Student: How does a binder hold on to a helical surface where greasy and aromatic side chains lie among acidic ones? It has to cover the former without stranding the latter away from water. My target is a ribbon-helix-helix domain protein from Ligilactobacillus salivarius, the antitoxin component of a toxin-antitoxin system.

The target sequence, possibly a single domain, is: MKRVEIKMQINIKNIPEEILSALKLQAKESKAANFSQYIIEIFRSAIVNNGLSIYDSELANLAVEIKKQQAKVTQFLTEENIDNLRIMEELKIVQDLVEGWIEFDTISEVMAEGEQGNEKE

The starting minibinder, 84 residues long, is: SGAEARRRAQVREHKRFQSAILEKLARYVRRRGRGNPEAADLLRRIDAIQRRLERAVEEASVDGIVRAHLALVRVYRRIREILG

The predicted pose of the binder on its target:
């Protein structure tokens, strides 16, 4: 399985020294591979907390079911030879949303379960 | 015709799967939405999608199935935002 790698950059100016020092220390004490990955994990956690509780298995299971149905609907439209660019664009947007939810649910599940039995791959 | 019968069967199958997901969403909203003023609107939207699926079956409409799926994803998104 290959993790989606985000290649965008952000530049945050005027970070107070005490905050940056604390973040660097926390990253060293974490299991993150480097400082950038630690910050990405903080961003992911903030997104999850802002949009969801830490983990909801019922909604996570439904996202998987919706992804399966999305694939079937897309195949159905293709098999019926219906060429509608507007609808296909909407289906592509929906696919990206559903995959994003599953990705965040997976991360949230791991964080909620803690580090039990985790080993470096 | 054979092609029309096959399309009608496929539309019914898609309706069955989407309706099952919508029923699970409705149960989730009824349970987690107690005391939330937006829960009633979410349930009305789910009911509207179910009626849309019934019409798609009556009309053997592929477009109806696809549009119902898109509406299903939008209501799921709202449920995650409000109740998740």

Tutor: The binder meets that surface with its first and third helices. We can rank a series of its variants, each made from the running best and compared with it. All the structures and binding effects are computed, and experiments would be needed to confirm them.

Student: Trial 1 is F17D/R77Q. Binder Phe17 only grazes target Gln69 and Lys72, while binder Arg77 rests on target Trp101. What happens?

Tutor: The pair is predicted to stabilize the complex and becomes the running best. Asp17 forms a salt bridge with target Lys72, and Gln77 stays against Trp101. The charge pair may help, but either mutation could be responsible.

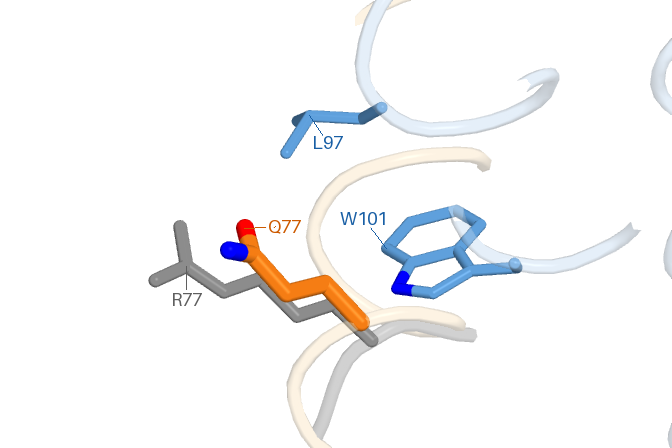
R77Q beside target Leu97 and Trp101, with the old side chain gray, the new one orange and target residues blue. Dashes in these pictures mark polar contacts in a single prediction; some don't hold up in repeat predictions, and the text doesn't count them.

Student: Trial 2 is D17I, replacing the aspartate that pairs with target Lys72. How does it fare?

Tutor: Predicted stability hardly moves, so Asp17 stays. Ile17 leans on target Gln69 instead. Either that packing makes up for the salt bridge, or the bridge is worth little.

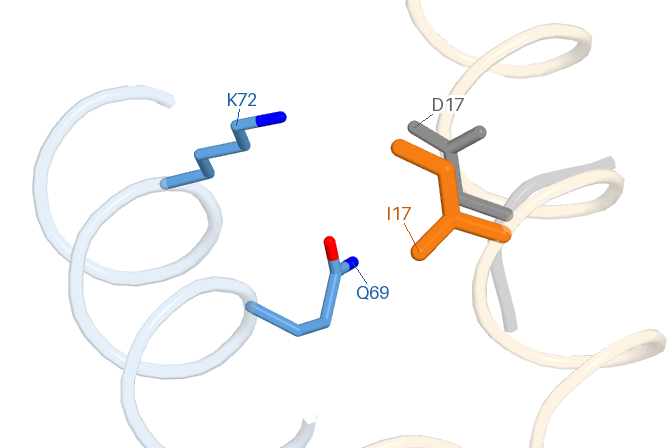
D17I with target Gln69 and Lys72.

Student: Trial 3 is H69W/L70Y. Binder His69 touches target Gln69 and Val73 and hydrogen-bonds to Gln70; binder Leu70 lies against target Glu90, Leu91 and Val94.

Tutor: Together they are predicted to leave stability about the same, and neither is kept. Trp69 retains the histidine's contacts and adds target Ile66, while Tyr70 trades target Leu91 for Ile93. Gains and losses may cancel.

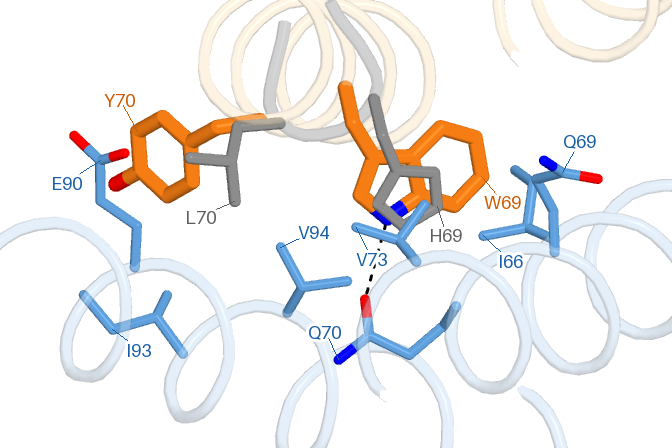
H69W/L70Y among target Ile66, Gln69, Gln70, Val73, Glu90, Ile93 and Val94.

Student: What about trial 4, D63E? Binder Asp63 scarcely reaches target Ile87.

Tutor: This mutation is predicted to stabilize the complex and is carried forward. Glu63 settles against Ile87, and binder Arg67 gains a salt bridge with target Glu90. The extra methylene probably supplies reach while preserving the charge.

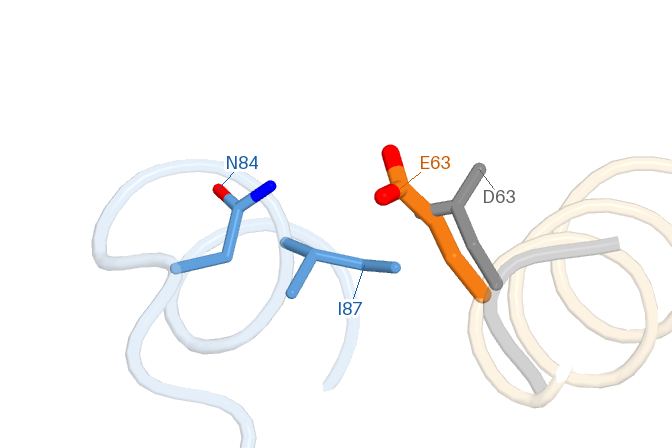
D63E near target Asn84 and Ile87.

Student: Trial 5 takes L70Y alone, changing the leucine that meets target Glu90, Leu91 and Val94.

Tutor: It is predicted to destabilize the complex, so Leu70 remains. Tyrosine keeps Glu90 and Val94 but loses Leu91, suggesting that leucine's branched shape fits better. Binder Trp69 may offset this cost in trial 3, although the backgrounds differ.

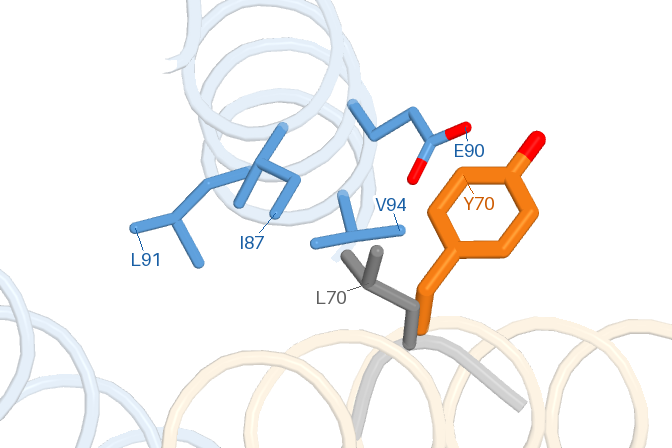
L70Y with target Ile87, Glu90, Leu91 and Val94.

Student: Trial 6 is V11F/L70K, changing that same leucine along with binder Val11, which touches target Phe76.

Tutor: The combination is set aside, as it is predicted to destabilize the complex. Phe11 still meets Phe76. Lys70 pairs with target Glu90 and touches Val94, but Leu91 is lost again. A salt bridge may be poor compensation for that nonpolar contact, though Phe11 could share the blame.

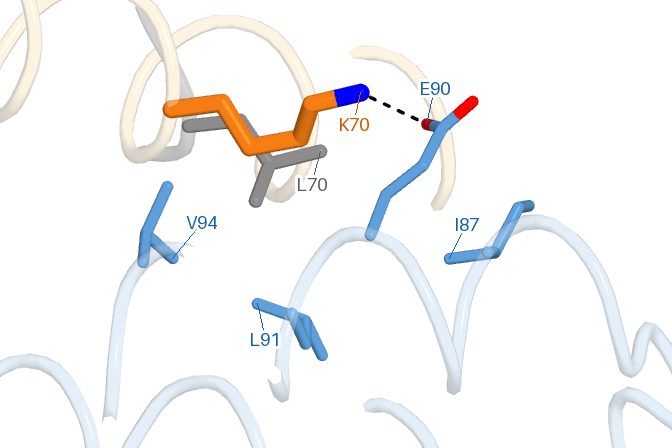
L70K with target Ile87, Glu90, Leu91 and Val94.

Student: In trial 7, L25W replaces a binder leucine that just brushes target Leu62. What follows?

Tutor: Tryptophan is predicted to destabilize the complex and is dropped. It reaches target Leu62 and Ile66, but other contacts along the first helix disappear, including binder His14's hydrogen bond to target Gln69. The bulky ring may nudge that helix out of place.

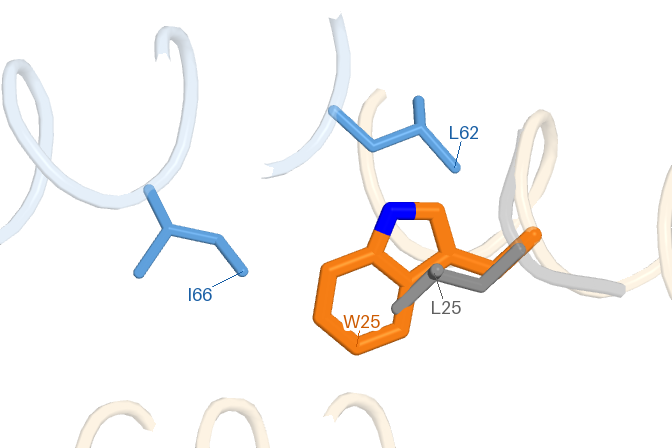
L25W beside target Leu62 and Ile66.

Student: Trial 8 is K24R. Binder Lys24 lies along target Leu62 and forms a salt bridge with Glu65.

Tutor: The prediction is essentially unchanged, and Lys24 stays. Arg24 keeps Leu62 but loses Glu65, which suggests that this salt bridge is dispensable.

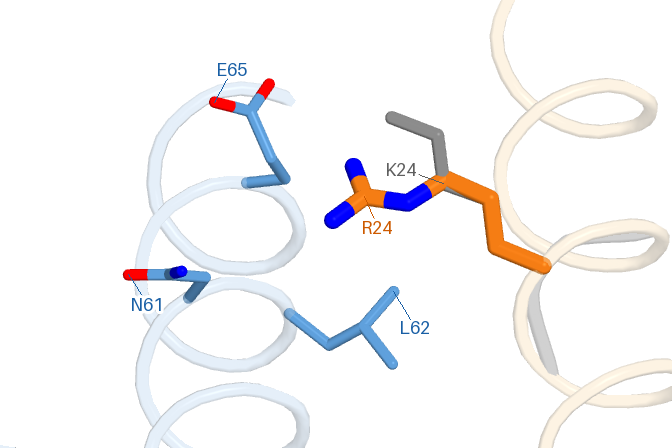
K24R near target Asn61, Leu62 and Glu65.

Student: Trial 9 is Y76S. Binder Tyr76 hydrogen-bonds to the backbone of target Leu59 and nestles among Leu59, Leu62, Ala63, Ile66 and Trp101.

Tutor: Serine is predicted to destabilize the complex severely, so the tyrosine is retained. Ser76 touches only target Trp101, and binder Val73 and Gln77 both lose hold of that ring. Serine has a hydroxyl too, but seems far too short to fill the space or reach the backbone.

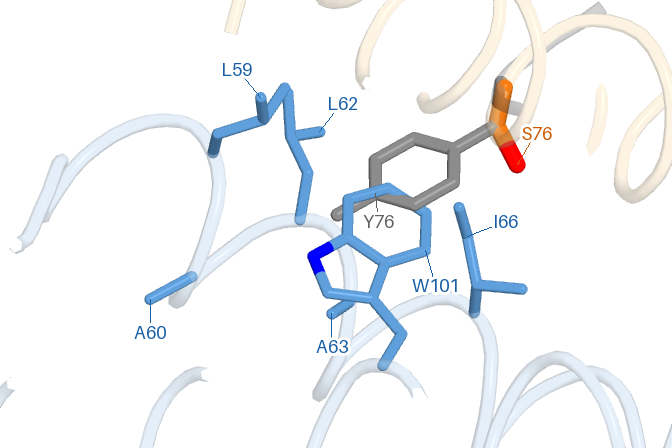
Y76S among target Leu59, Ala60, Leu62, Ala63, Ile66 and Trp101.

Student: Trial 10 is V66A. Binder Val66 sits among target Val73, Leu77, Ile87 and Leu91.

Tutor: Alanine is predicted to stabilize the complex and joins the running best. Ala66 touches only target Leu77, but binder Glu63 gains contact with target Ile82 and a hydrogen bond to Asn84, while binder Arg67 loses its bridge to target Glu90. Perhaps the smaller side chain lets the helix settle against the target's loop.

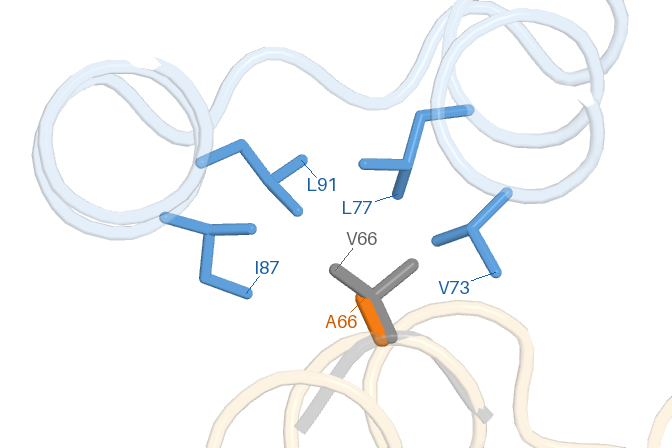
V66A with target Val73, Leu77, Ile87 and Leu91.

Student: And R80D, in trial 11? Binder Arg80 rests on target Trp101 and pairs with Asp105.

Tutor: Reversing the charge is predicted to destabilize the complex, and Arg80 stays. Asp80 loses both partners and touches target Leu59 instead. A short acid probably cannot replace a long cation that both covers the ring and complements Asp105.

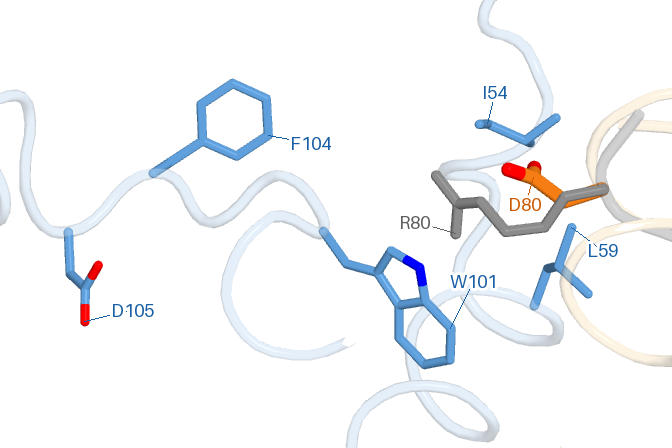
R80D near target Ile54, Leu59, Trp101, Phe104 and Asp105.

Student: Trial 12 is H14N. Binder His14 hydrogen-bonds to target Gln69 and contacts Lys72, Val73 and Phe76.

Tutor: No clear change in stability is predicted, so the running best stands. Asn14 keeps the hydrogen bond but sheds the packing. New contacts elsewhere may compensate, including a hydrogen bond from binder Gln10 to target Glu79.

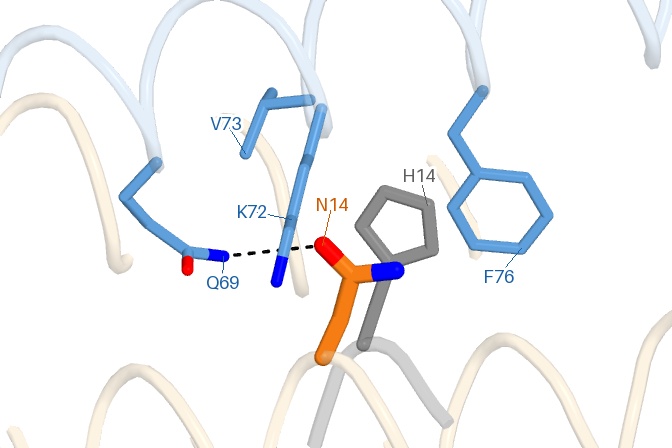
H14N with target Gln69, Lys72, Val73 and Phe76.

Student: Trial 13 is R31V/R74H. Binder Arg31 pairs with target Glu58, and binder Arg74 skims target Ile93, Val94 and Leu97.

Tutor: The pair comes out about neutral in the prediction and is not adopted. Val31 has no lasting partner on the target, and His74 only grazes Val94. Both arginines appear peripheral, though neither is changed alone.

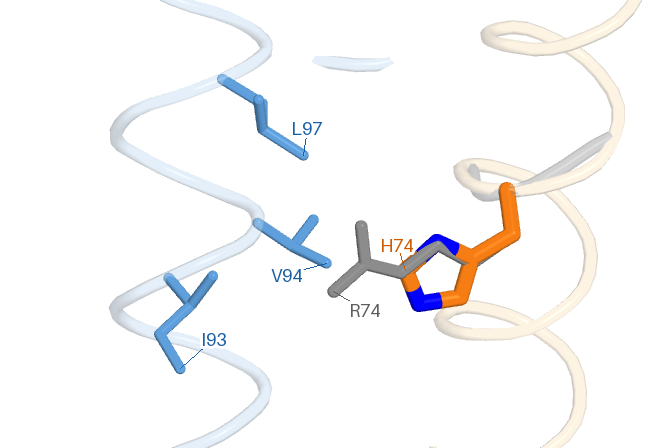
R74H near target Ile93, Val94 and Leu97.

Student: Trial 14 is I21F/R80F. Binder Ile21 touches target Glu65 and Gln69, and binder Arg80 still engages target Trp101 and Asp105.

Tutor: These mutations are predicted to destabilize the complex, and both are discarded. Phe21 adds target Leu62 and Ile66, and Phe80 meets target Leu59 and Trp101. However, the bridge to Asp105 goes, as does binder Asp17's to target Lys72. Losing Asp105 would fit with R80D, but crowding by Phe21 is also possible.

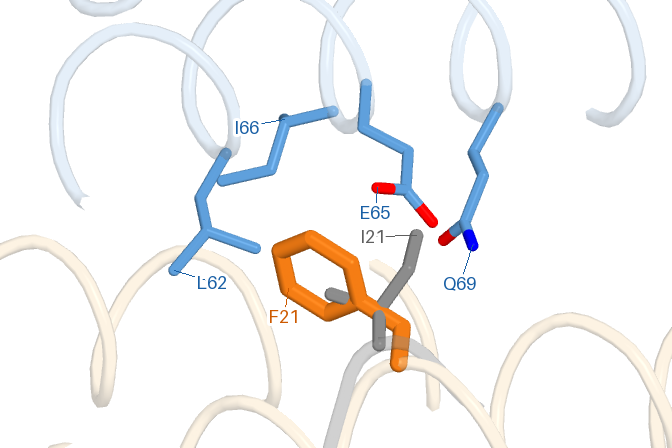
I21F among target Leu62, Glu65, Ile66 and Gln69.

Student: Trial 15, D17H, returns to the binder aspartate paired with target Lys72.

Tutor: Modelled stability is much the same, so Asp17 is kept. His17 makes only glancing contact with target Gln69 and Lys72. Taken with D17I, this suggests that the salt bridge alone does not explain trial 1.

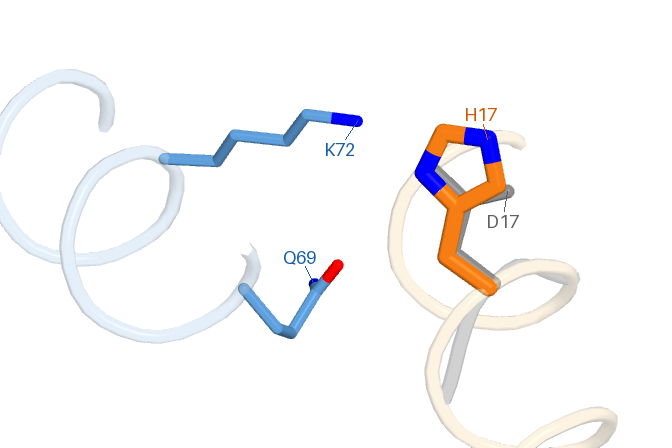
D17H beside target Gln69 and Lys72.

Student: Trial 16 is L25I, at the binder leucine that skirts target Leu62. What does its isomer do?

Tutor: It is predicted neither to stabilize nor to destabilize the complex appreciably, and Leu25 remains. Ile25 makes fuller contact with Leu62, apparently avoiding tryptophan's disruption without adding much.

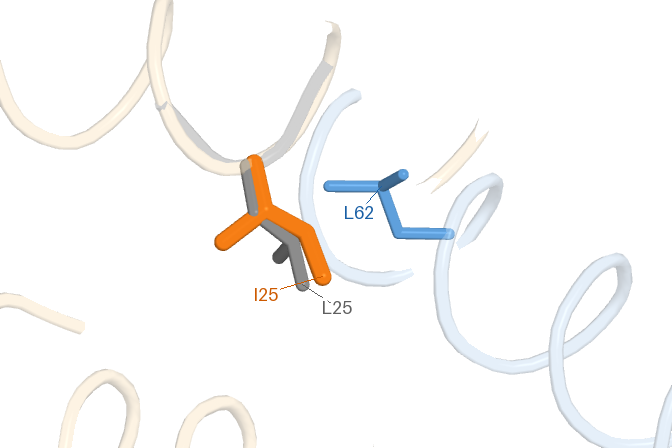
L25I beside target Leu62, with the old binder laid onto the new pose.

Student: Trial 17 is R7K. In the running best, binder Arg7 lies against target Glu80.

Tutor: Expected stability stays level, and Arg7 is retained. Lys7 touches the same glutamate, so either long, positive side chain seems to serve.

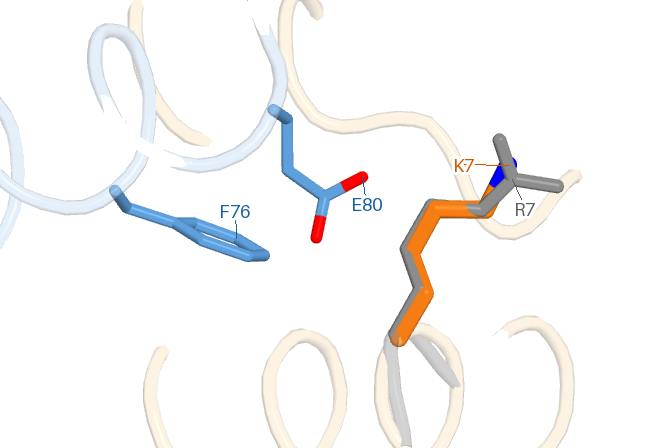
R7K near target Phe76 and Glu80.

Student: Trial 18 is V62W/Q77I. Binder Val62 contacts target Phe76, Leu77, Glu80 and Ile82, and binder Gln77 rests on target Trp101.

Tutor: This pair is predicted to destabilize the complex greatly and is rejected. Trp62 exchanges target Glu80 for Ile87, and Ile77 moves from Trp101 to target Leu97. Binder Glu63 loses target Ile82 and Asn84, and binder Val73 loses Trp101. The new tryptophan may pry the helix from the loop, but the two mutations' effects cannot be separated.

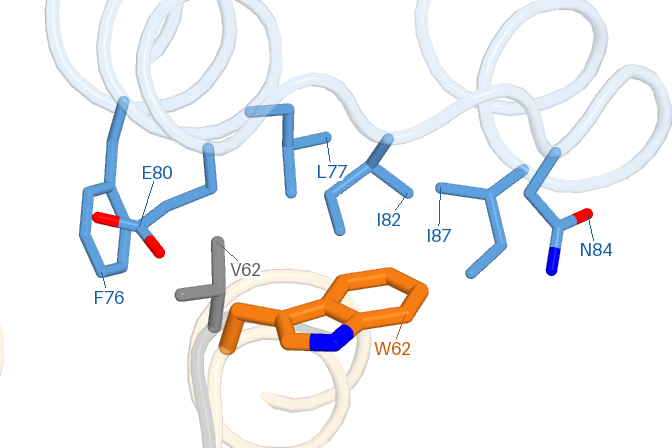
V62W among target Phe76, Leu77, Glu80, Ile82, Asn84 and Ile87.

Student: Which design ranks highest overall?

Tutor: The one carrying F17D/D63E/V66A/R77Q. Together these mutations are predicted to stabilize the complex greatly relative to the start, and the interface is modelled with confidence.

Its sequence is: SGAEARRRAQVREHKRDQSAILEKLARYVRRRGRGNPEAADLLRRIDAIQRRLERAVEEASVEGIARAHLALVRVYQRIREILG

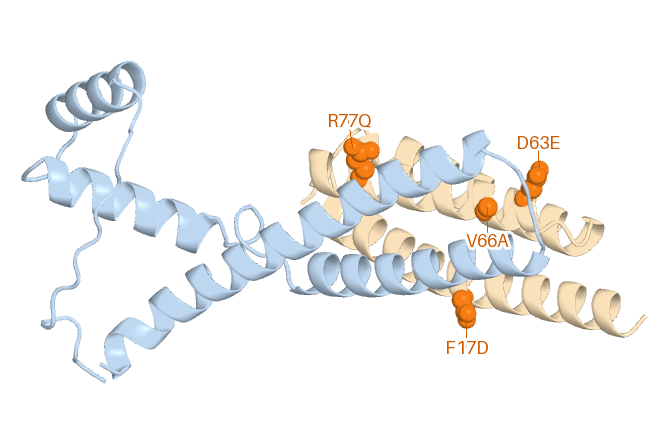
The whole final complex, with the target pale blue, the binder pale orange and side chains that differ from the start as orange spheres.

Student: So what does this target want from a binder?

Tutor: The predictions favor a closely fitted third helix. The clearest anchor is binder Tyr76, whose ring lies among target Ala63, Ile66 and Trp101 while it hydrogen-bonds to the backbone of Leu59. Binder position 80 does best with a long, positive side chain spanning target Trp101 and Asp105, and position 70 with a leucine that reaches target Leu91. Near the target's loop, they favor a small alanine at binder position 66 and glutamate's reach at 63.

The binder's first helix is more forgiving, with substitutions at 7, 14, 17 and 24 making little predicted difference. What the predictions discourage is cutting Tyr76 down to serine, making position 80 acidic, or placing tyrosine at 70 or tryptophan at 25. Large rings at binder positions 21 and 62 are also suspect, though only on the evidence of paired mutations. An added contact seems worthwhile only when it leaves the main anchors seated.